The target is the ribosomal processing cysteine protease Prp from Eubacteriales.

Target sequence: MTRVRIDKSGLGRDIYITGHCANENSGSAEATLVCAAMTTLAQTIAQNVFDSEDTGDTDIIDVTLRSGQAVISYVTDDDGLNTVVDGICKGFDMLEENYPEYVSCCRSER

Starting minibinder sequence: SVRSEFFELEKPLRKLVPEEARPVLNQILDFVYDKIEEDESYFEFYKPKLENIAEYLKEKGPNKSDEELEEDLEEAYEEIVEEQ

This is the structural model for those sequences.
Amino acid sequence: MTRVRIDKSGLGRDIYITGHCANENSGSAEATLVCAAMTTLAQTIAQNVFDSEDTGDTDIIDVTLRSGQAVISYVTDDDGLNTVVDGICKGFDMLEENYPEYVSCCRSER
Amino acid sequence: SVRSEFFELEKPLRKLVPEEARPVLNQILDFVYDKIEEDESYFEFYKPKLENIAEYLKEKGPNKSDEELEEDLEEAYEEIVEEQ
Repeated sequence: MTRVRIDKSGLGRDIYITGHCANENSGSAEATLVCAAMTTLAQTIAQNVFDSEDTGDTDIIDVTLRSGQAVISYVTDDDGLNTVVDGICKGFDMLEENYPEYVSCCRSER
Repeated sequence: SVRSEFFELEKPLRKLVPEEARPVLNQILDFVYDKIEEDESYFEFYKPKLENIAEYLKEKGPNKSDEELEEDLEEAYEEIVEEQ
């Protein structure tokens, strides 16, 4: 199972993606498709964060995209970035809805 | 703007704090940000407190363990909340 946690505090956001989609009780083909979707969502968020950093309105704390562990942590005064990231994060919610045995998503409240 | 000034204070704080102490820093920043959203005039009250934390981290942080830094930030959080 892959777990996604999305935390907001101050002007900061921390997105943690941990675990592997494949497990002993699932087919490798379906797990592979979910992992690819998860990877694409994470990479898309990271790219938008990097693009916003180039304008000076976003400061990156940590972007690490590894198999089984991804962290995207940044501080931003860019409302456009926040809107885009919120939109992309809906992809995690959709994956959880369609593949609840592979994806769990939670958020801290502000 | 107050939000832009808060952003400039938040940036160095997040870079100076080790991963182990980040949850406590997040509590501090979230509390102050919620106050600023409530009334922007609160920023003048909390700004020097955040600046003092940043100064502490720069001067004392290299000589303290991650666990010691977490404990010191917990104490700072309690002081900030109690001044309500």

All structures and effects described here come from comparing computed predictions, and none has been measured.

## Mutant 1: F6V, E10Q

F6V shrinks an aromatic side chain on the binder's first helix, and E10Q removes a nearby charge. The starting design has no reliable placement on the target, so neither old residue has known partners. The calculation disfavors the mutant. It cannot be placed either, leaving no contacts to explain the difference, and the starting sequence remains the working design.

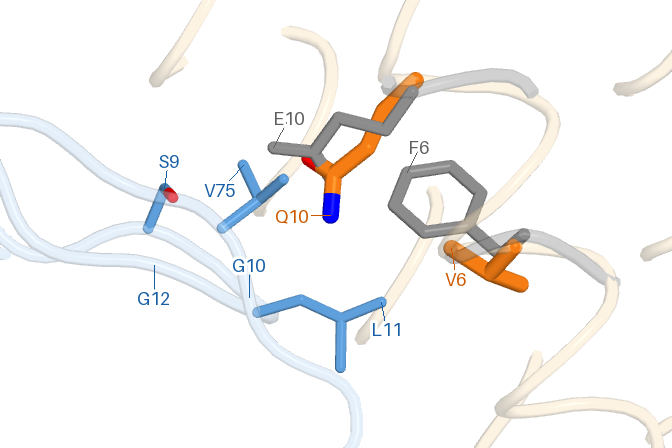
F6V and E10Q near target S9, G10, L11 and V75, with old side chains gray, new ones orange and target residues blue. In every panel, a dashed line is a polar contact in that particular model; the discussion ignores those that don't recur across predictions.

## Mutant 2: F7L, D30F

F7L trades a ring for a smaller aliphatic group on helix 1, while D30F replaces an acid with a ring on helix 2. Again the old contacts are unknown. The modelled interaction gets much stronger, and both mutations enter the working design.

The binder now has a defined position. Its L7 nestles against target L11, V75, T76 and D77, and its F30 lies against target K8, S9 and R110. Leucine may fit that partly hydrophobic patch better than phenylalanine, and a ring can rest on the carbon stems of lysine and arginine. Neither mutation can be credited alone.

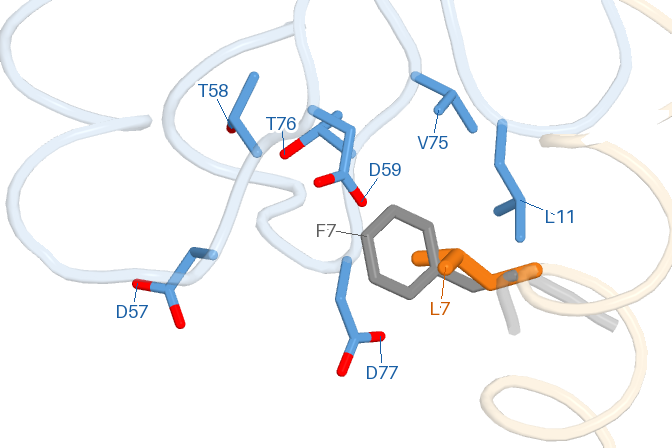
F7L among target L11, V75, T76 and D77.

## Mutant 3: L29F, F30A, Y77L

L29F enlarges a helix 2 residue touching target S9, F30A removes the ring beside target K8, S9 and R110, and Y77L alters a helix 4 position with no lasting target contact. The predicted effect is negative, and the mutations are dropped. F29 only grazes target G10, and A30 barely reaches the ring's former partners. Binder E10 loses its packing against target L11, while binder R14 and Q27 gain contact with target V75 and R110, respectively, suggesting a shift to a poorer fit.

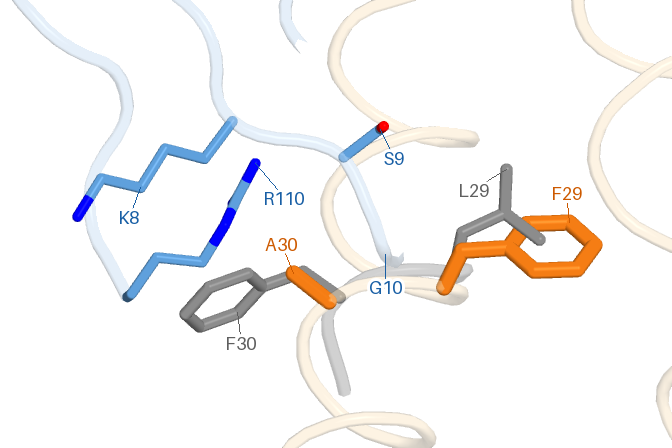
L29F and F30A beside target K8, S9, G10 and R110.

## Mutant 4: R3K, R22M, F30G

R3K changes a helix 1 arginine that touches target L11, hydrogen-bonds to the backbone of target D77 and forms salt bridges with D77 and D79. On helix 2, R22M replaces a residue brushing target D14, Y16 and D62, and F30G deletes the side chain at target K8. By the model, this mutant is far less likely to bind, and its position is uncertain. Lysine may not reproduce arginine's spread of hydrogen bonds, and glycine may loosen the helix.

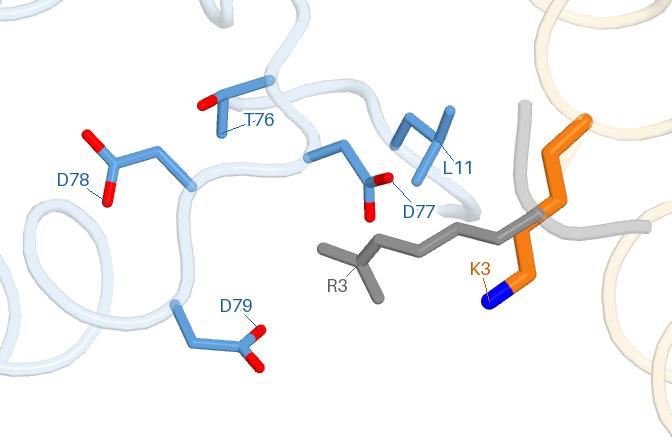
R3K near target L11, D77 and D79.

## Mutant 5: R3H, F30T

R3H replaces the partner of target D77 and D79, and F30T the ring lying along target K8, S9 and R110. The pair is predicted to impair binding severely. No dependable complex emerges. Histidine, short and mostly neutral, probably cannot maintain the salt bridges, and β-branched threonine suits a helix poorly.

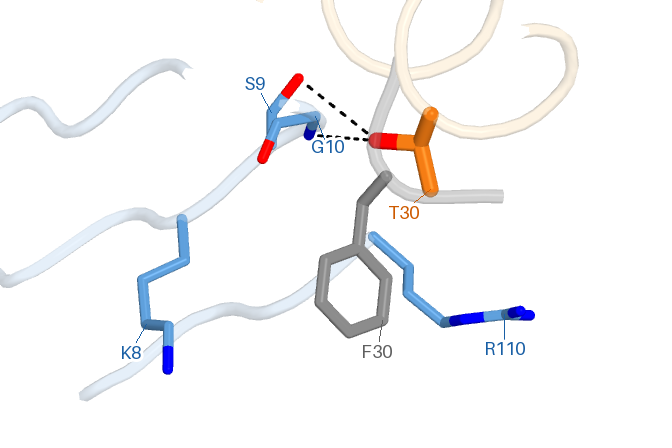
F30T beside target K8, S9 and R110.

## Mutant 6: K15R, N26H

K15R alters a helix 1 lysine resting on target I61. N26H replaces a helix 2 amide that touches target K8 and S9 and hydrogen-bonds to target D14. The modelled interaction becomes much weaker, with no settled arrangement. Since K15R preserves charge, crowding by the histidine ring is a tempting explanation, but the effects are not separated.

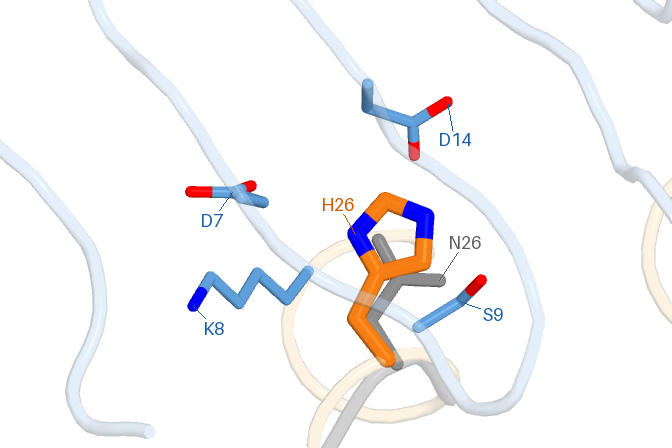
N26H overlaid on the working design's pose, near target D7, K8, S9 and D14.

## Mutant 7: K15M, N26D, F30V

K15M neutralizes the residue on target I61, N26D makes the partner of target D14 acidic, and F30V shortens the side chain at target K8, S9 and R110. This combination is strongly disfavored by the calculation. Its contacts cannot be read, but aspartate lacks asparagine's hydrogen-bond donor and would probably repel target D14.

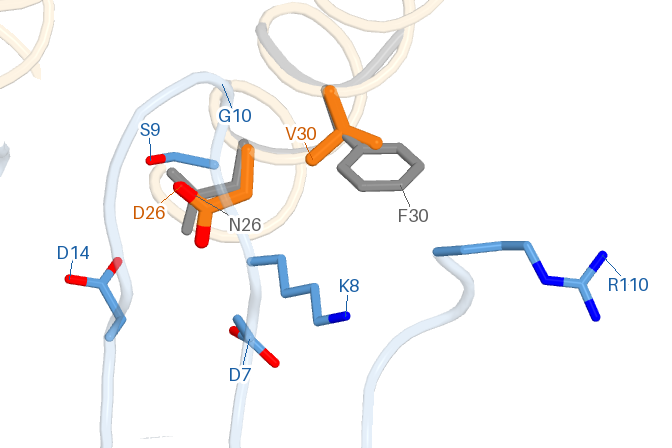
N26D and F30V overlaid on the working design's pose, with target K8, S9, D14 and R110.

## Mutant 8: R3Y, F30E

R3Y puts a neutral ring where arginine pairs with target D77 and D79, and F30E puts an acid where phenylalanine meets target K8 and R110. The predicted effect is large and negative, and the binder loses its defined position. Any attraction between the glutamate and those basic residues seems unable to offset the missing salt bridges.

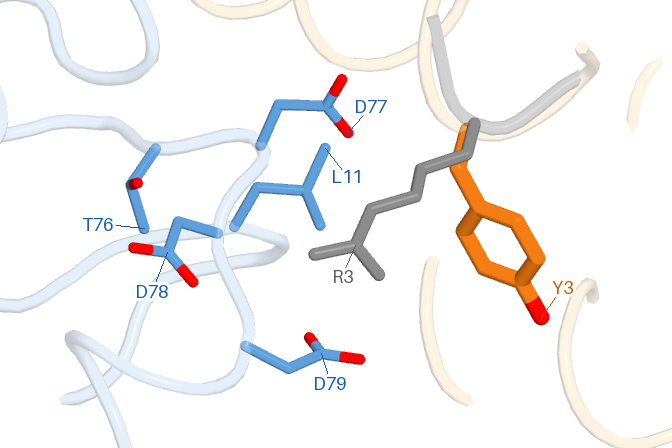
R3Y overlaid on the working design's pose, near target L11, D77 and D79.

## Mutant 9: E19L, R22L

E19L changes a loop residue lying against target Y16, and R22L changes one in glancing contact with target D14, Y16 and D62. Binding becomes much less likely, by the model. The mutant cannot be placed reliably, and the modest old contacts do not explain so large a loss.

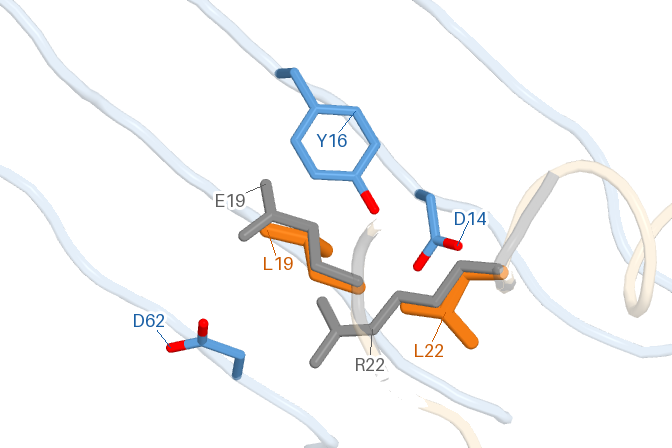
E19L and R22L overlaid on the working design's pose, with target D14, Y16 and D62.

## Mutant 10: L7V, E10K, R14E

On helix 1, L7V shortens the residue at target L11 and V75, while E10K and R14E reverse charges. Binder E10 hydrogen-bonds to target S9 and the backbone of G10 and L11. Binder R14 forms a salt bridge with target D14 and hydrogen-bonds to target S9, S73 and the backbone of R13 and Y74.

The modelled interaction weakens drastically, leaving no clear binding mode. The reversals exchange hydrogen-bond donors and acceptors, which probably dismantles this network, and the new E14 would face the like charge of target D14.

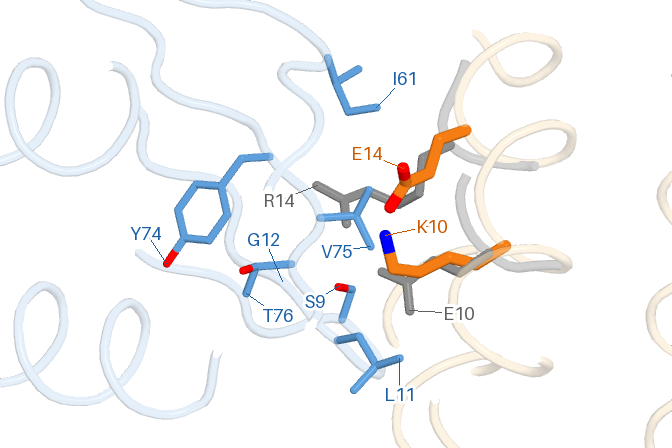
E10K and R14E overlaid on the working design's pose, near target S9, L11, I61 and Y74.

## Mutant 11: F30A, E37K

F30A again removes the ring from target K8, S9 and R110, now with E37K at a helix 2 position lacking a regular partner. Predicted binding is essentially unchanged, and the working design is retained. A30 makes only faint contact, K37 sits near the like charge of target K8, and binder R3 and L7 lose their packing against target D77 and T76, respectively. The ring thus appears dispensable here, hinting that other mutations contribute to the earlier losses involving position 30.

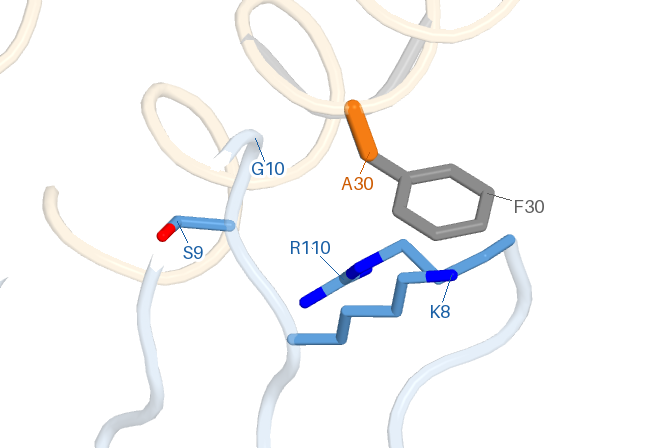
F30A beside target K8, S9, G10 and R110.

## Mutant 12: R3L, E10D

R3L removes the charge facing target D77 and D79, and E10D shortens the acid reaching the target's S9 to L11 loop. The calculation heavily disfavors the pair and yields no trustworthy complex. Leucine cannot form salt bridges, and aspartate may fall short of the loop's backbone despite keeping the charge.

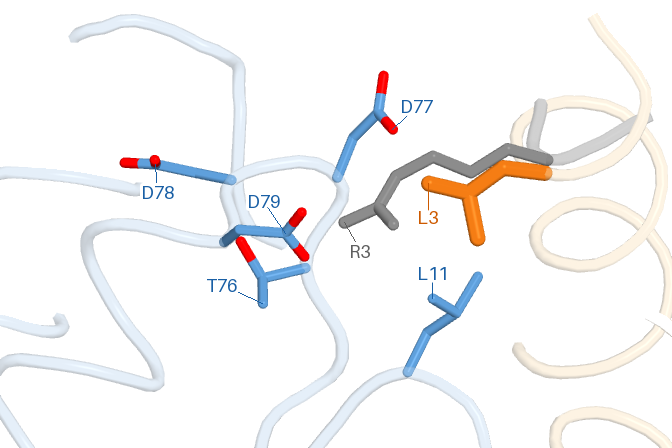
R3L overlaid on the working design's pose, near target L11, D77 and D79.

## Mutant 13: R3I, K11N, K15V

R3I, K11N and K15V strip positive charges from helix 1. Binder R3 pairs with target D77 and D79, binder K11 pairs with target D59 while touching V75, and binder K15 rests on target I61. The mutations are predicted to impair binding greatly. New contacts cannot be assigned, but lost complementarity to the target's acids is a likely cause.

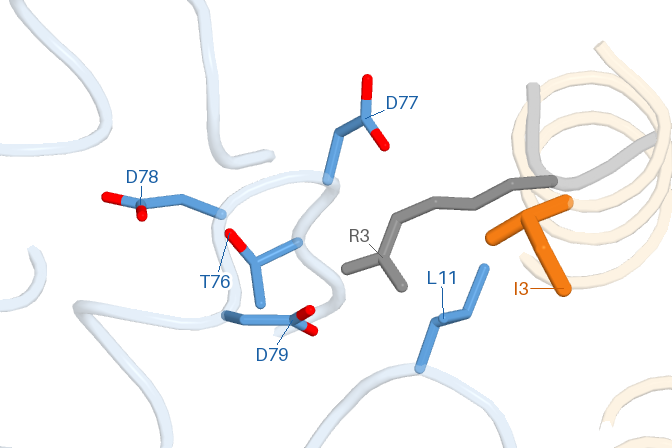
R3I overlaid on the working design's pose, with target L11, D77 and D79.

## Mutant 14: E19D, N26L, Y33N

E19D shortens the loop residue at target Y16, N26L removes the amide bonded to target D14, and Y33N replaces a helix 2 ring covering target G10 and L11. The predicted effect is strongly negative, with the binder's location unresolved. Leucine may leave target D14 short of a polar partner, while asparagine would cover less of the loop than tyrosine does.

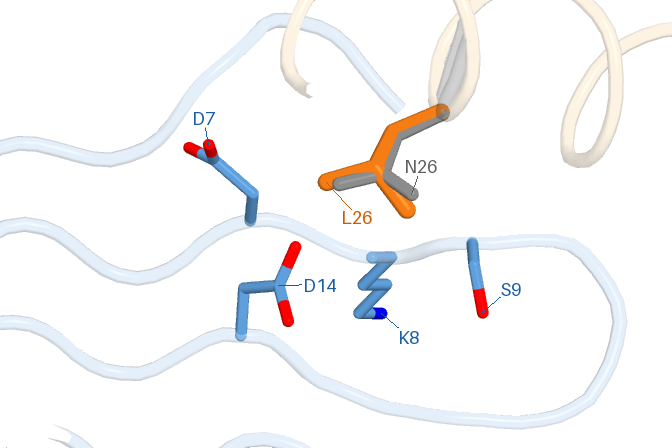
N26L overlaid on the working design's pose, near target D7, K8, S9 and D14.

## Mutant 15: L7F, R14Q, K15R

L7F restores the starting residue at target L11 and V75, R14Q changes the arginine linking target S9, D14 and S73, and K15R alters the contact with target I61. The model finds this mutant far less likely to bind and gives it no firm placement. Glutamine lacks arginine's reach and charge, and phenylalanine may be too bulky at position 7, as the starting design also suggests.

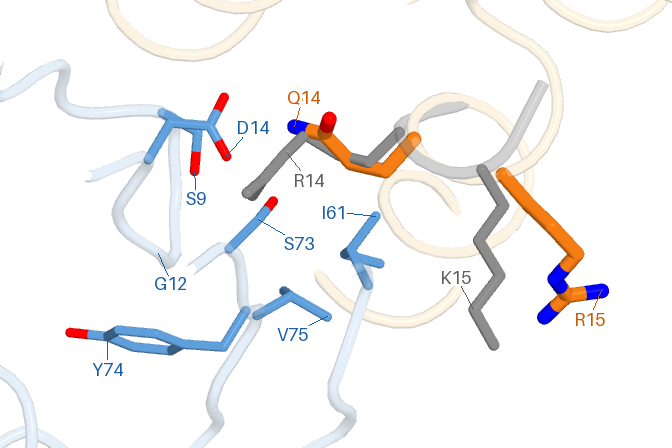
R14Q and K15R overlaid on the working design's pose, with target S9, D14, I61 and S73.

## Mutant 16: N26R, L29R

N26R and L29R put arginines at helix 2 positions that both touch target S9, the first also bonding to target D14. The modelled interaction gets far weaker, and no convincing arrangement remains. Although target D7 and D14 offer negative charge nearby, there may be too little room for such long side chains.

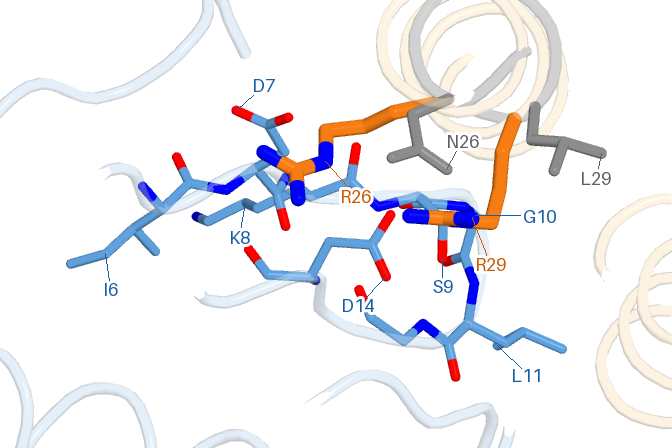
N26R and L29R overlaid on the working design's pose, near target D7, S9, G10 and D14.

## Mutant 17: E19M, P23E, V81K

E19M replaces the loop acid on target Y16, P23E changes a helix 2 proline skimming target R5 and D7, and V81K alters a helix 4 residue without a stable target contact. The mutations are predicted to improve binding, and all three join the working design.

M19 lies against target D14, Y16 and V71, with a backbone hydrogen bond to target R5. E23 touches target S108, while K81 remains unengaged. Binder R22 now forms a salt bridge with target D14 and a hydrogen bond to target S73, though binder F6 loses contact with target G10. Methionine plausibly suits the nonpolar surface, and removing the loop's acid may free R22, but no mutation is tested alone.

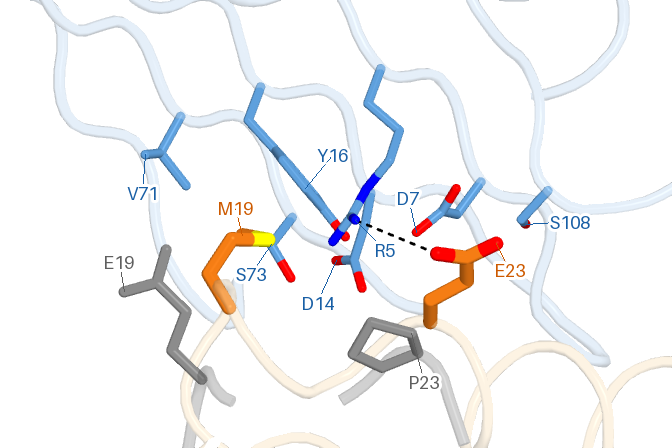
E19M and P23E among target R5, D14, Y16, V71 and S108.

## Mutant 18: L13I, R14L

L13I changes a helix 1 residue with no persistent target contact, and R14L removes the arginine bonded to target S9, D14, S73 and nearby backbone. Against the new working design, the mutant is sharply disfavored by the calculation. It has no assured position, probably because leucine cannot supply any of those polar bonds.

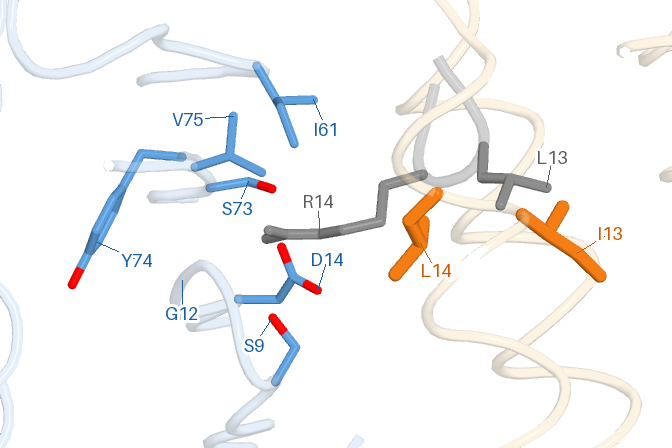
L13I and R14L with target S9, D14, I61 and S73.

## Mutant 19: R14L, L25A, E44D

R14L again removes the partner of target S9, D14 and S73, accompanied by L25A on helix 2 and E44D on helix 3, where the old residues have no consistent target contact. The predicted effect is severely negative, and the complex is again undefined. A repeated loss with different companions points toward R14L, although L25A could also disturb the binder's fold.

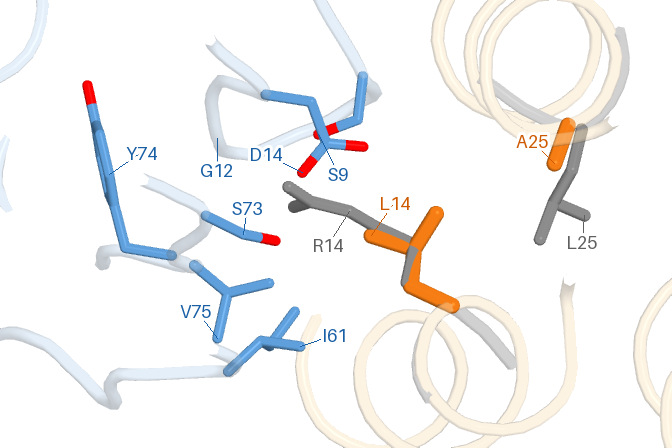
R14L and L25A overlaid on the working design's pose, with target S9, D14, I61 and S73.

## What the predictions favor

The best design overall is mutant 17, which carries F7L, E19M, P23E, D30F and V81K and is, by the model, far more likely to bind than the starting design.

Final sequence: SVRSEFLELEKPLRKLVPMEAREVLNQILFFVYDKIEEDESYFEFYKPKLENIAEYLKEKGPNKSDEELEEDLEEAYEEIKEEQ

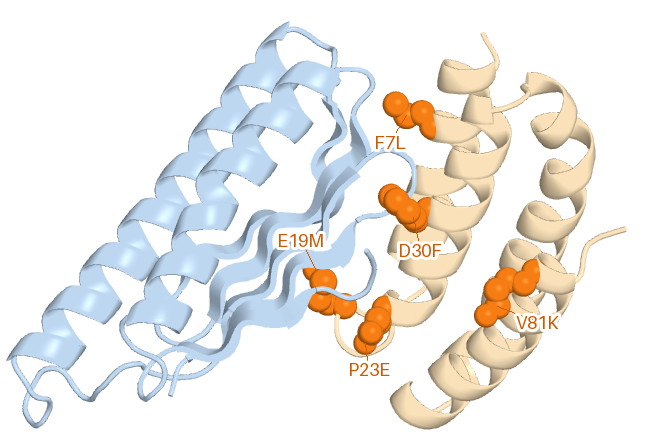
The final complex, with the target pale blue, the binder pale orange and side chains that differ from the start as orange spheres.

On binder helix 1, the predictions favor long basic side chains facing the target's acids: R3 for target D77 and D79, K11 for target D59, and especially R14 for target D14 and the surrounding hydrogen-bond acceptors. Between them, they favor glutamate at position 10 to reach the target's S9 to L11 loop, and leucine at position 7 against target L11 and V75.

Beyond that helix, the favored design places methionine at position 19 on target Y16 and V71, R22 and the small amide N26 at target D14, and L29 and Y33 against the target loop. Position 30 accepts phenylalanine but does not appear to require it.

The predictions argue against neutralizing or reversing the charges on helix 1's contact face, and against acidic, hydrophobic or bulky replacements at position 26. Even conservative mutations such as R3K, E10D and K15R appear only in strongly disfavored mutants. Because every mutant combines mutations, these preferences for single positions remain inferences.